# Substitutions in a minibinder against a bacterial YEATS domain-containing protein

Target sequence, a bacterial YEATS domain-containing protein: MPTKDSRYKIDQGYEYQGDDWWEWWIWIEADKEDLDIVDHVIYTLHPTFYEPVQTVKDREEKFKLLTEGWGTFTIHAKIVLQDSTEIPLKHKLHLAYPDGSENTE

Starting binder sequence: SNHFSLSFREGIELFERLAAENPEFGRLVEKYPKERKVIFQIFVQILRKNETKDLSKDIVREIIEEIKKVLQ

The predicted pose of the binder on its target:
Amino acid sequence: MPTKDSRYKIDQGYEYQGDDWWEWWIWIEADKEDLDIVDHVIYTLHPTFYEPVQTVKDREEKFKLLTEGWGTFTIHAKIVLQDSTEIPLKHKLHLAYPDGSENTE
Amino acid sequence: SNHFSLSFREGIELFERLAAENPEFGRLVEKYPKERKVIFQIFVQILRKNETKDLSKDIVREIIEEIKKVLQ
């Protein structure tokens, strides 16, 4: 069983664009002190993305990744702390249509 | 903080312009109608990687070659 690290979680937002297409974003939600010791985050997206492995270093934006697409999947993240400790997370991407129904693809 | 942006509407307009003006890209889009969203995602992701809305010959070549790699 994976060990939960309660300091960090992946959070998300999205905006439906029409034509079964979403702009969406993810970031790391944590207390300031816990974000301050993160060196970078490595996100792994679905293999259909052009460059599915993304390294994000922008602490000011809470390591935000902004992208787009049409399908849902489990996002994997590796939080790499300044002491080189690696903390794995995962997040099931949620996208909804304006009527509130969920995209399950 | 992020200075480059590409809206969905801008992406669609650029995509449709390239399909109309570049015969090689247009044929790829026509050949793979069920994979149109895959093609569009490749298109916008390469524009974002290069932080450009200009469809220069080099950018268009990169887009076409990636589509061929993925779909052919």
């Amino acid at each position: 069983m994976p060990t939960k690290d309660s300091r960090y979680k992946i959070d998300q937002g999205y905006e439906y664009q029409g034509d079964d297409w979403w702009e969406w974003w993810i970031w790391i939600e944590a207390d300031k002190e816990d974000l301050d010791i993160v060196d970078h985050v490595i996100y792994t997206l679905h293999p259909t993305f052009y460059e599915p492995v993304q390294t994000v270093k922008d602490r000011e934006e809470k390591f935000k990744l902004l992208t787009e697409g049409w399908g849902t999947f489990t996002i994997h993240a590796k939080i790499v702390l300044q002491d080189s400790t690696e903390i794995p997370l995962k997040h099931k991407l949620h996208l909804a249509y304006p009527d509130g129904s969920e995209n399950t693809e | 903080s992020n200075h480059f942006s590409l809206s969905f509407r801008e992406g669609i307009e650029l995509f449709e312009r390239l399909a109309a003006e570049n015969p090689e890209f247009g044929r790829l889009v026509e050949k793979y109608p069920k994979e149109r969203k895959v093609i569009f995602q490749i298109f916008v992701q390469i524009l974002r990687k290069n932080e450009t809305k200009d469809l220069s010959k080099d950018i268009v070549r990169e887009i076409i070659e990636e589509i061929k790699k993925v779909l052919q």

Every structure and binding outcome below comes from computation, not measurement.

## Trial 1: Q41E and R48K

Q41E with R48K gives a large predicted loss against the starting design, the first incumbent. In the binder's third helix, Gln41 lies against target Trp21, Phe49 and Trp70 and hydrogen-bonds to the backbone of Glu68, while binder Arg48 forms a salt bridge with that glutamate. The variant cannot be placed reliably, but an acid at 41 is plausibly ill suited to aromatic surroundings beside another acid.

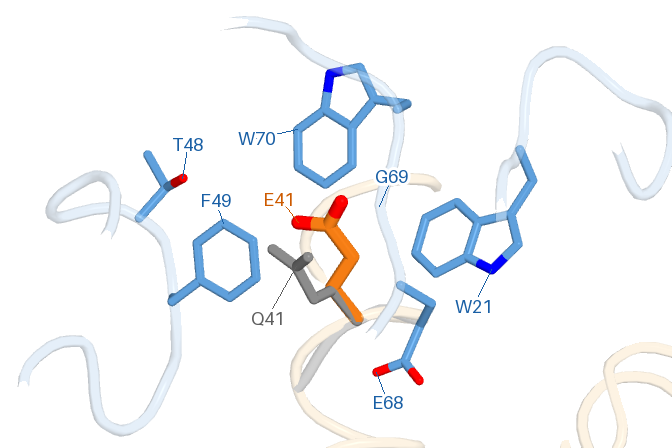
Q41E overlaid on the incumbent's pose near Trp21, Phe49, Glu68 and Trp70, with the old side chain gray, the new one orange and target residues blue. In every panel, a dashed line is a polar contact in that particular model; only those that persist from model to model count as bonds in the text.

## Trial 2: F8Y and K37Y

Together, F8Y and K37Y are predicted to be strongly deleterious. Binder Phe8, in the first helix, rests on target Gln17 and Trp21. Binder Lys37, in the third, contacts target Asp20 and Trp70 and hydrogen-bonds to the Asp19 backbone. No dependable pose emerges, though losing a positive charge beside this acidic loop is a possible cause.

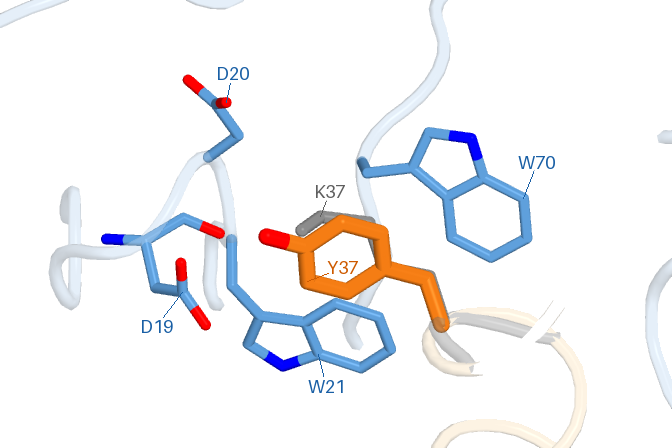
K37Y overlaid on the incumbent's pose near target Asp19, Asp20 and Trp70.

## Trial 3: Q41M and E66R

The combination of Q41M and E66R is predicted to be neutral, so the incumbent stays. Methionine retains the packing against the target's three aromatic residues, but the hydrogen bonds from binder positions 41 and 45 to target Glu68 disappear. In the binder's fourth helix, Arg66 touches target Tyr50 as Glu66 did and adds a hydrogen bond to its backbone, which may compensate.

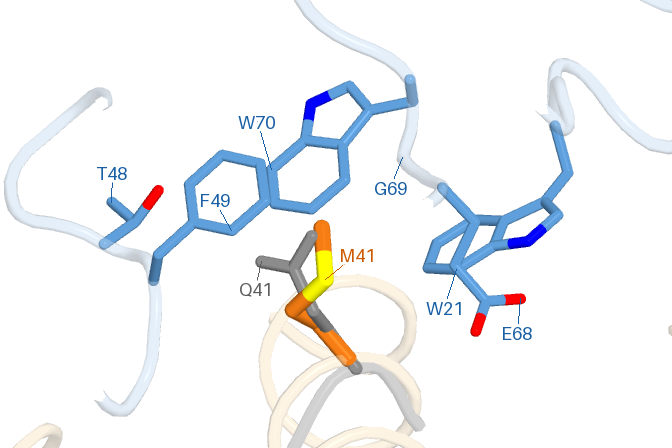
Q41M among target Trp21, Phe49, Glu68 and Trp70.

## Trial 4: Q41F and R48Y

The predicted effect of Q41F with R48Y is strongly negative. Phenylalanine cannot make the side-chain hydrogen bond to the target's Glu68 backbone, and tyrosine cannot form the salt bridge. Since methionine also lacks that hydrogen bond, ring bulk or the lost charge seems a likelier cause, although the pose is uncertain.

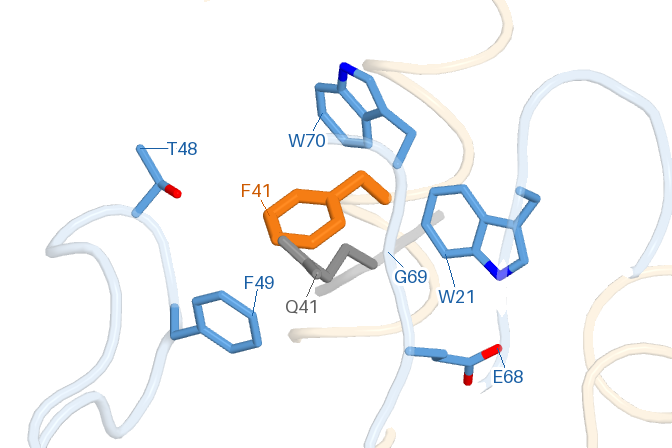
Q41F with target Trp21, Phe49, Glu68 and Trp70.

## Trial 5: F8L and K37I

A large predicted loss follows F8L and K37I. Leucine offers target Trp21 a smaller, nonaromatic partner, and isoleucine has no amine to donate to the target's Asp19 backbone. Either could matter, and the model settles on no clear arrangement.

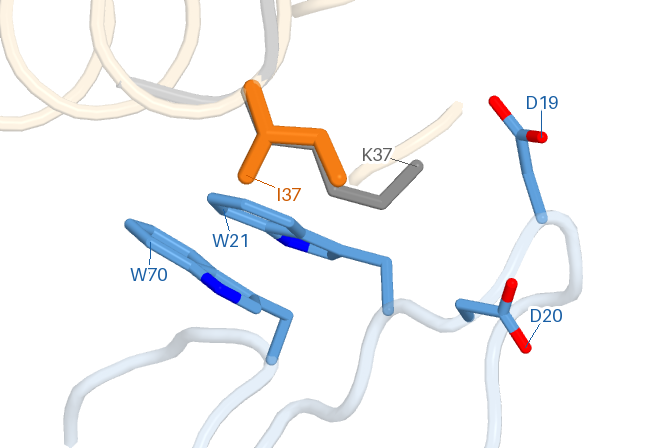
K37I overlaid on the incumbent's pose near target Asp19, Asp20 and Trp70.

## Trial 6: F8Q and E66A

Pairing F8Q with E66A is predicted to be harmful. Glutamine puts a polar amide where a ring meets target Trp21, and alanine shortens a side chain that rests on target Tyr50. Reduced packing is a reasonable inference, but there is no trustworthy pose to confirm it.

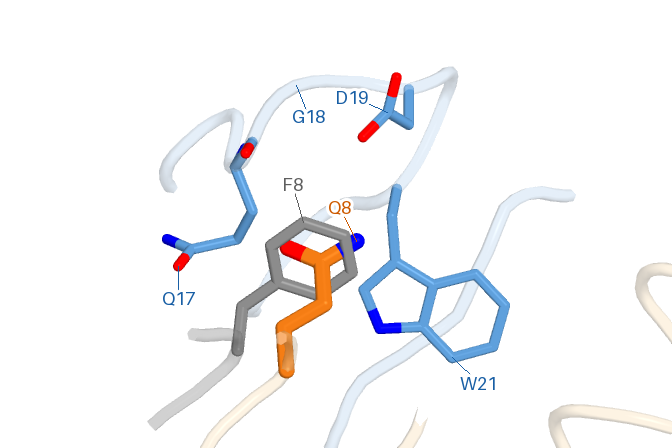
F8Q beside target Gln17, Asp19 and Trp21.

## Trial 7: Q41D and E66F

Q41D and E66F are predicted to be very harmful, leaving the binder's position unresolved. Phenylalanine brings a bulky ring to the position that faces target Tyr50. Aspartate, like glutamate earlier, introduces negative charge near the target's aromatic cluster and Glu68, which suggests that acids suit position 41 poorly.

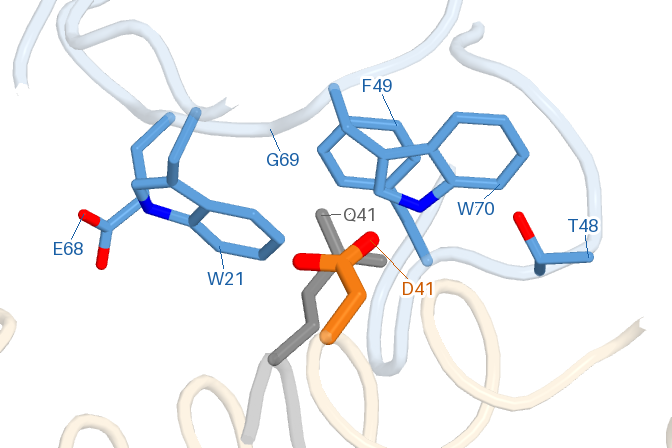
Q41D with target Trp21, Phe49, Glu68 and Trp70.

## Trial 8: V38A and I46A

For V38A with I46A, the predicted effect is negative. In the binder's third helix, Val38 lies against target Trp70 and Ile46 against target Tyr50. Trimming both to methyl groups probably leaves those rings less covered, though the variant's placement is doubtful.

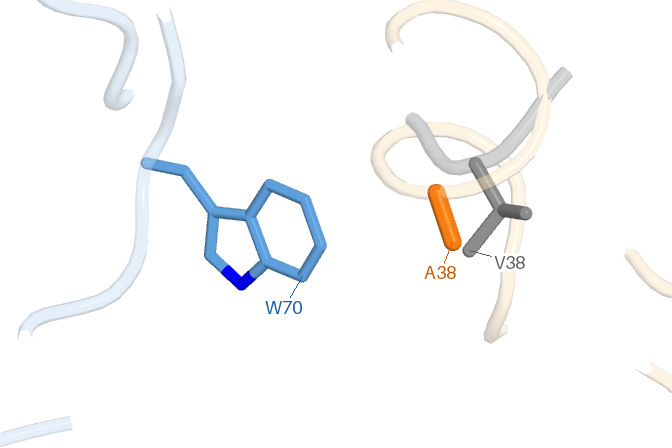
V38A beside target Trp70.

## Trial 9: K37Y and Q45K

K37Y, now with Q45K, again produces a large predicted loss. Binder Gln45, in the third helix, touches target Tyr50 and hydrogen-bonds to Thr67 and Glu68 in a target strand. Its amide can both donate and accept hydrogen bonds, whereas lysine only donates. With no reliable pose and Lys37 also gone, the cost of Q45K is unknown.

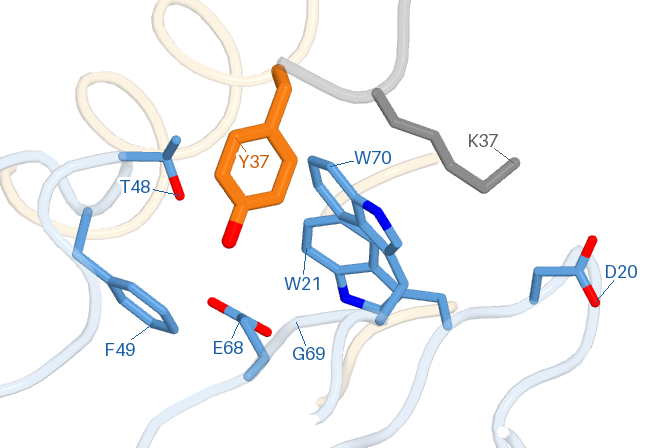
K37Y with target Asp20, Trp21 and Trp70.

## Trial 10: S1H and K37I

S1H with K37I is predicted to be strongly deleterious, and the binder finds no convincing position. Ser1, at the binder's terminus, has no persistent contact with the target. Suspicion therefore falls mainly on the loss of Lys37 and its interactions with the target's acidic loop.

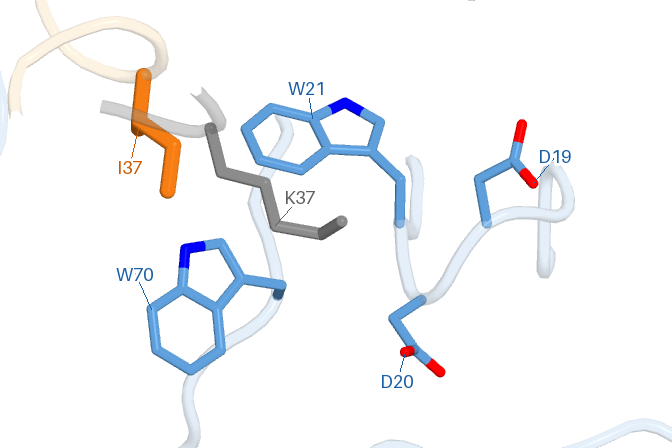
K37I near target Asp19, Asp20 and Trp70.

## Trial 11: F8R and V44S

The result of F8R with V44S is a predicted loss. Arginine replaces the ring on target Trp21 with a flexible, charged chain. Serine shrinks binder Val44, in the third helix, which packs against target Glu68. Both may remove useful nonpolar surface, but the pose is too uncertain to tell.

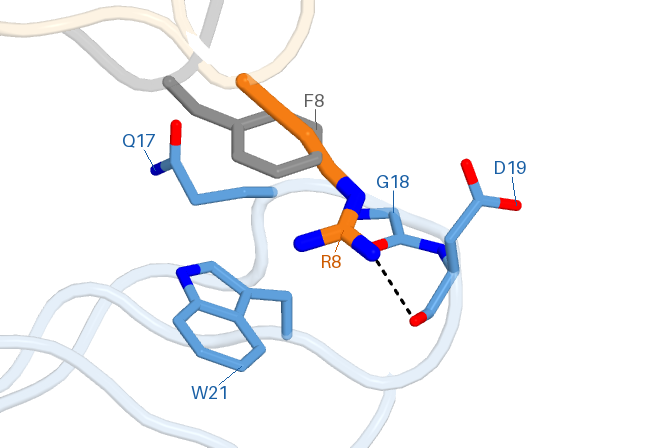
F8R beside target Gln17, Asp19 and Trp21.

## Trial 12: F8R and K37R

Combining F8R with K37R has a strongly negative predicted effect, again without a dependable pose. Arginine preserves the charge at 37, yet this pair fares worse than the previous one. Positive charge alone may be insufficient, with lysine's slimmer tip better suited to the space by target Asp19 and Trp70.

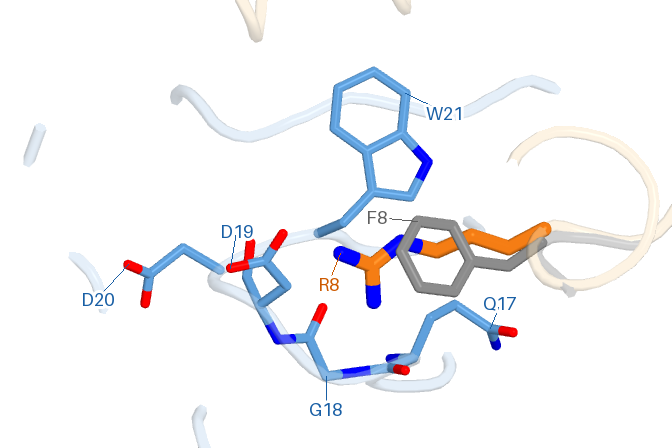
F8R overlaid on the incumbent's pose near target Gln17, Asp19 and Trp21.

## Trial 13: E62N and E66G

E62N with E66G yields a predicted gain and becomes the incumbent. Both lie in the binder's fourth helix. Asn62 gives up glutamate's hydrogen bond to target Tyr50, Gly66 only grazes that ring, and binder Lys49 loses contact with it. Binder Lys37 also leaves target Asp20.

In exchange, binder Phe8, Val38 and Ile42 gain packing against target Asp19, Thr48 and Tyr50, respectively. Removing bulk and two negative charges may let the binder settle differently on this acidic target.

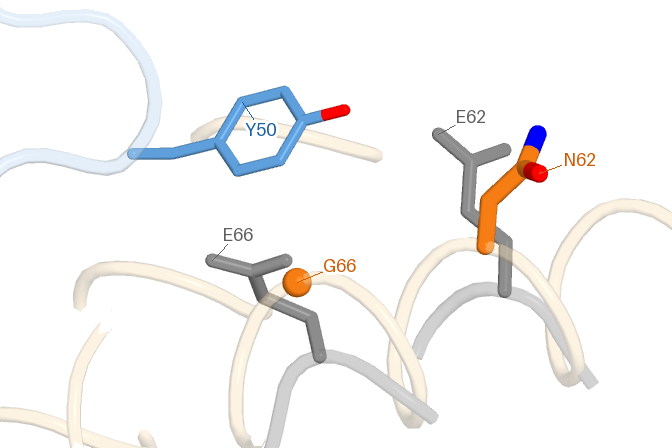
E66G and E62N around target Tyr50.

## Trial 14: F8Y and N62E

F8Y and N62E are predicted to be beneficial, and both are carried forward. Binder Tyr8 keeps the packing on target Gln17, Asp19 and Trp21 and adds a hydrogen bond to Asp19, whereas the restored Glu62 only brushes target Tyr50. The new hydroxyl is thus the likelier contributor, and the loss in trial 2 more probably reflects K37Y.

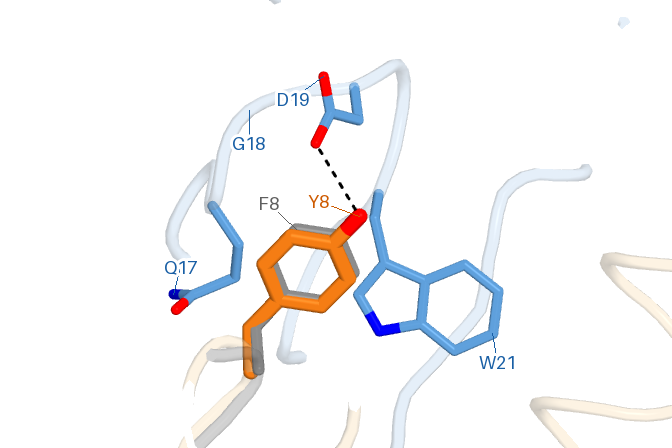
F8Y beside target Gln17, Asp19 and Trp21.

## Trial 15: Y8L and K69V

Y8L with K69V is predicted to be deleterious. Leucine touches the same three target residues but cannot hydrogen-bond to Asp19. Valine removes the marginal contact that Lys69, in the binder's fourth helix, makes with target Tyr50. Binder Lys37 also loses its hydrogen bond to the Asp19 backbone, and binder Arg48 its packing on target Glu68, so the cost may be spread across the interface.

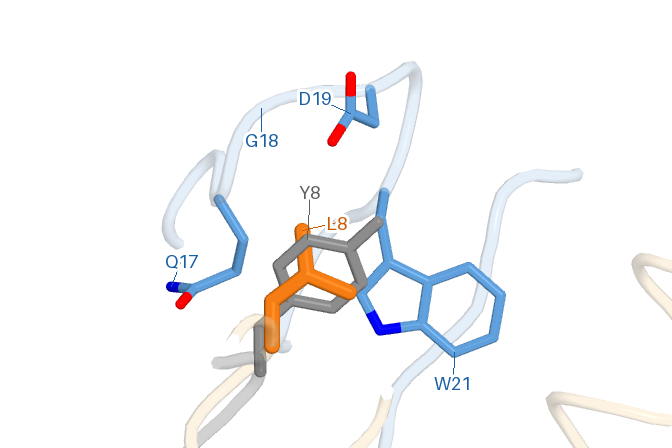
Y8L beside target Gln17, Asp19 and Trp21.

## Trial 16: Y8E and F40Y

Y8E and F40Y bring a large predicted loss. Binder Tyr40, in the third helix, rests on target Trp21 just as phenylalanine does. Binder Glu8, however, trades tyrosine's packing and hydrogen bond for a negative charge close to target Asp19, and the bond from Lys37 to that residue's backbone disappears. Repulsion is the most plausible explanation.

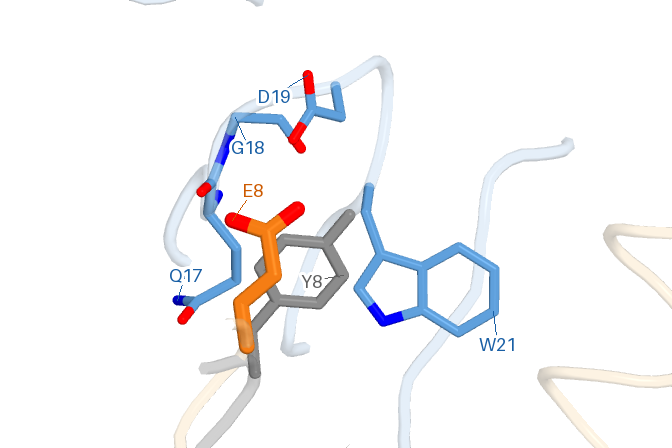
Y8E beside target Gln17, Asp19 and Trp21.

## Trial 17: Q41H and K69R

The predicted effect of Q41H with K69R is positive, making this variant the incumbent. Binder His41 keeps the contacts with target Trp21, Phe49 and Trp70 and the hydrogen bond to the Glu68 backbone, and now also packs against Glu68. Its compact, polar ring seems to serve both roles.

Binder Arg69 gains a hydrogen bond to the target's Tyr50 backbone. These additions apparently outweigh packing lost by binder Ile42, Arg48 and Val70, though neither substitution can be credited alone.

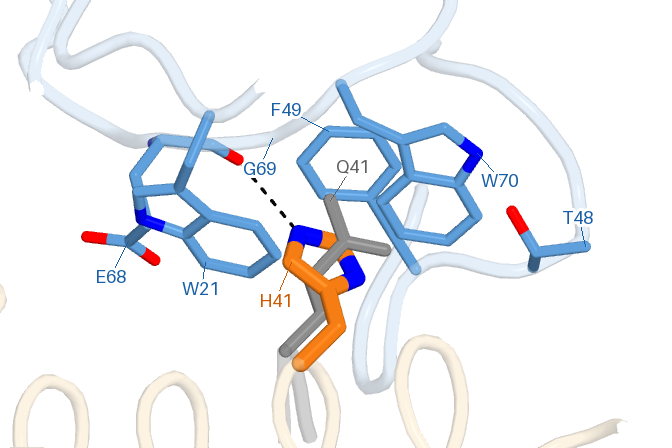
Q41H among target Trp21, Phe49, Glu68 and Trp70.

## Trial 18: Y8L and I42T

Y8L with I42T is predicted to be harmless but no improvement, so the incumbent stands. Leucine again preserves packing while the hydrogen bonds from binder positions 8 and 37 to target Asp19 vanish. Meanwhile Thr42, in the binder's third helix, packs against target Tyr50, which isoleucine only skims, and binder Val70 joins it. This may offset the missing bonds.

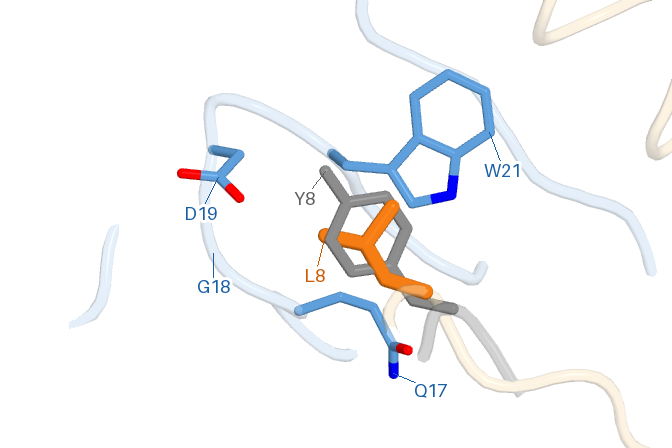
Y8L with target Gln17, Asp19 and Trp21.

## The final design

The best design comes from trial 17 and carries F8Y, Q41H, E66G and K69R. It shows a large predicted gain over the start, with a confidently modelled interface.

Final binder sequence: SNHFSLSYREGIELFERLAAENPEFGRLVEKYPKERKVIFHIFVQILRKNETKDLSKDIVREIIEGIKRVLQ

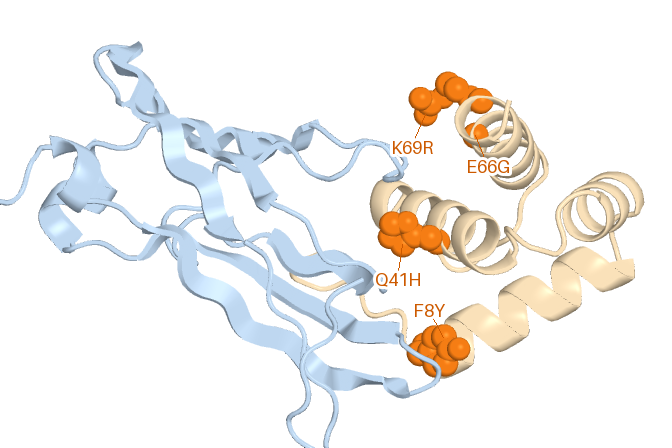
The final complex, with the target pale blue, the binder pale orange and side chains that differ from the start as orange spheres.

## What the target wants from a binder

The predictions favor a third helix that covers the target's aromatic residues while pairing with nearby polar groups. Binder position 41 appears best served by a side chain that both packs against Trp21, Phe49 and Trp70 and donates a hydrogen bond to the Glu68 backbone, as histidine and glutamine do. Methionine is tolerated alongside E66R. Binder Val38, Phe40, Val44 and Ile46 supply nonpolar packing, Gln45 bonds to target Thr67 and Glu68, and Arg48 and Lys49 form salt bridges with target Glu68 and Glu51.

Near target Asp19, the predictions favor lysine at binder position 37, since every variant replacing it suffers a large predicted loss. Tyrosine at position 8 combines packing with a hydrogen bond, though leucine can be accommodated. Around target Tyr50, the favored arrangement is glycine at binder position 66, with hydrogen bonds from Glu62 and Arg69.

The predictions disfavor acids at binder positions 8 and 41, glutamine or arginine at 8, phenylalanine at 41 with tyrosine at 48, and trimming 38 and 46 together. Because every trial pairs two substitutions, these preferences for individual positions remain inferences.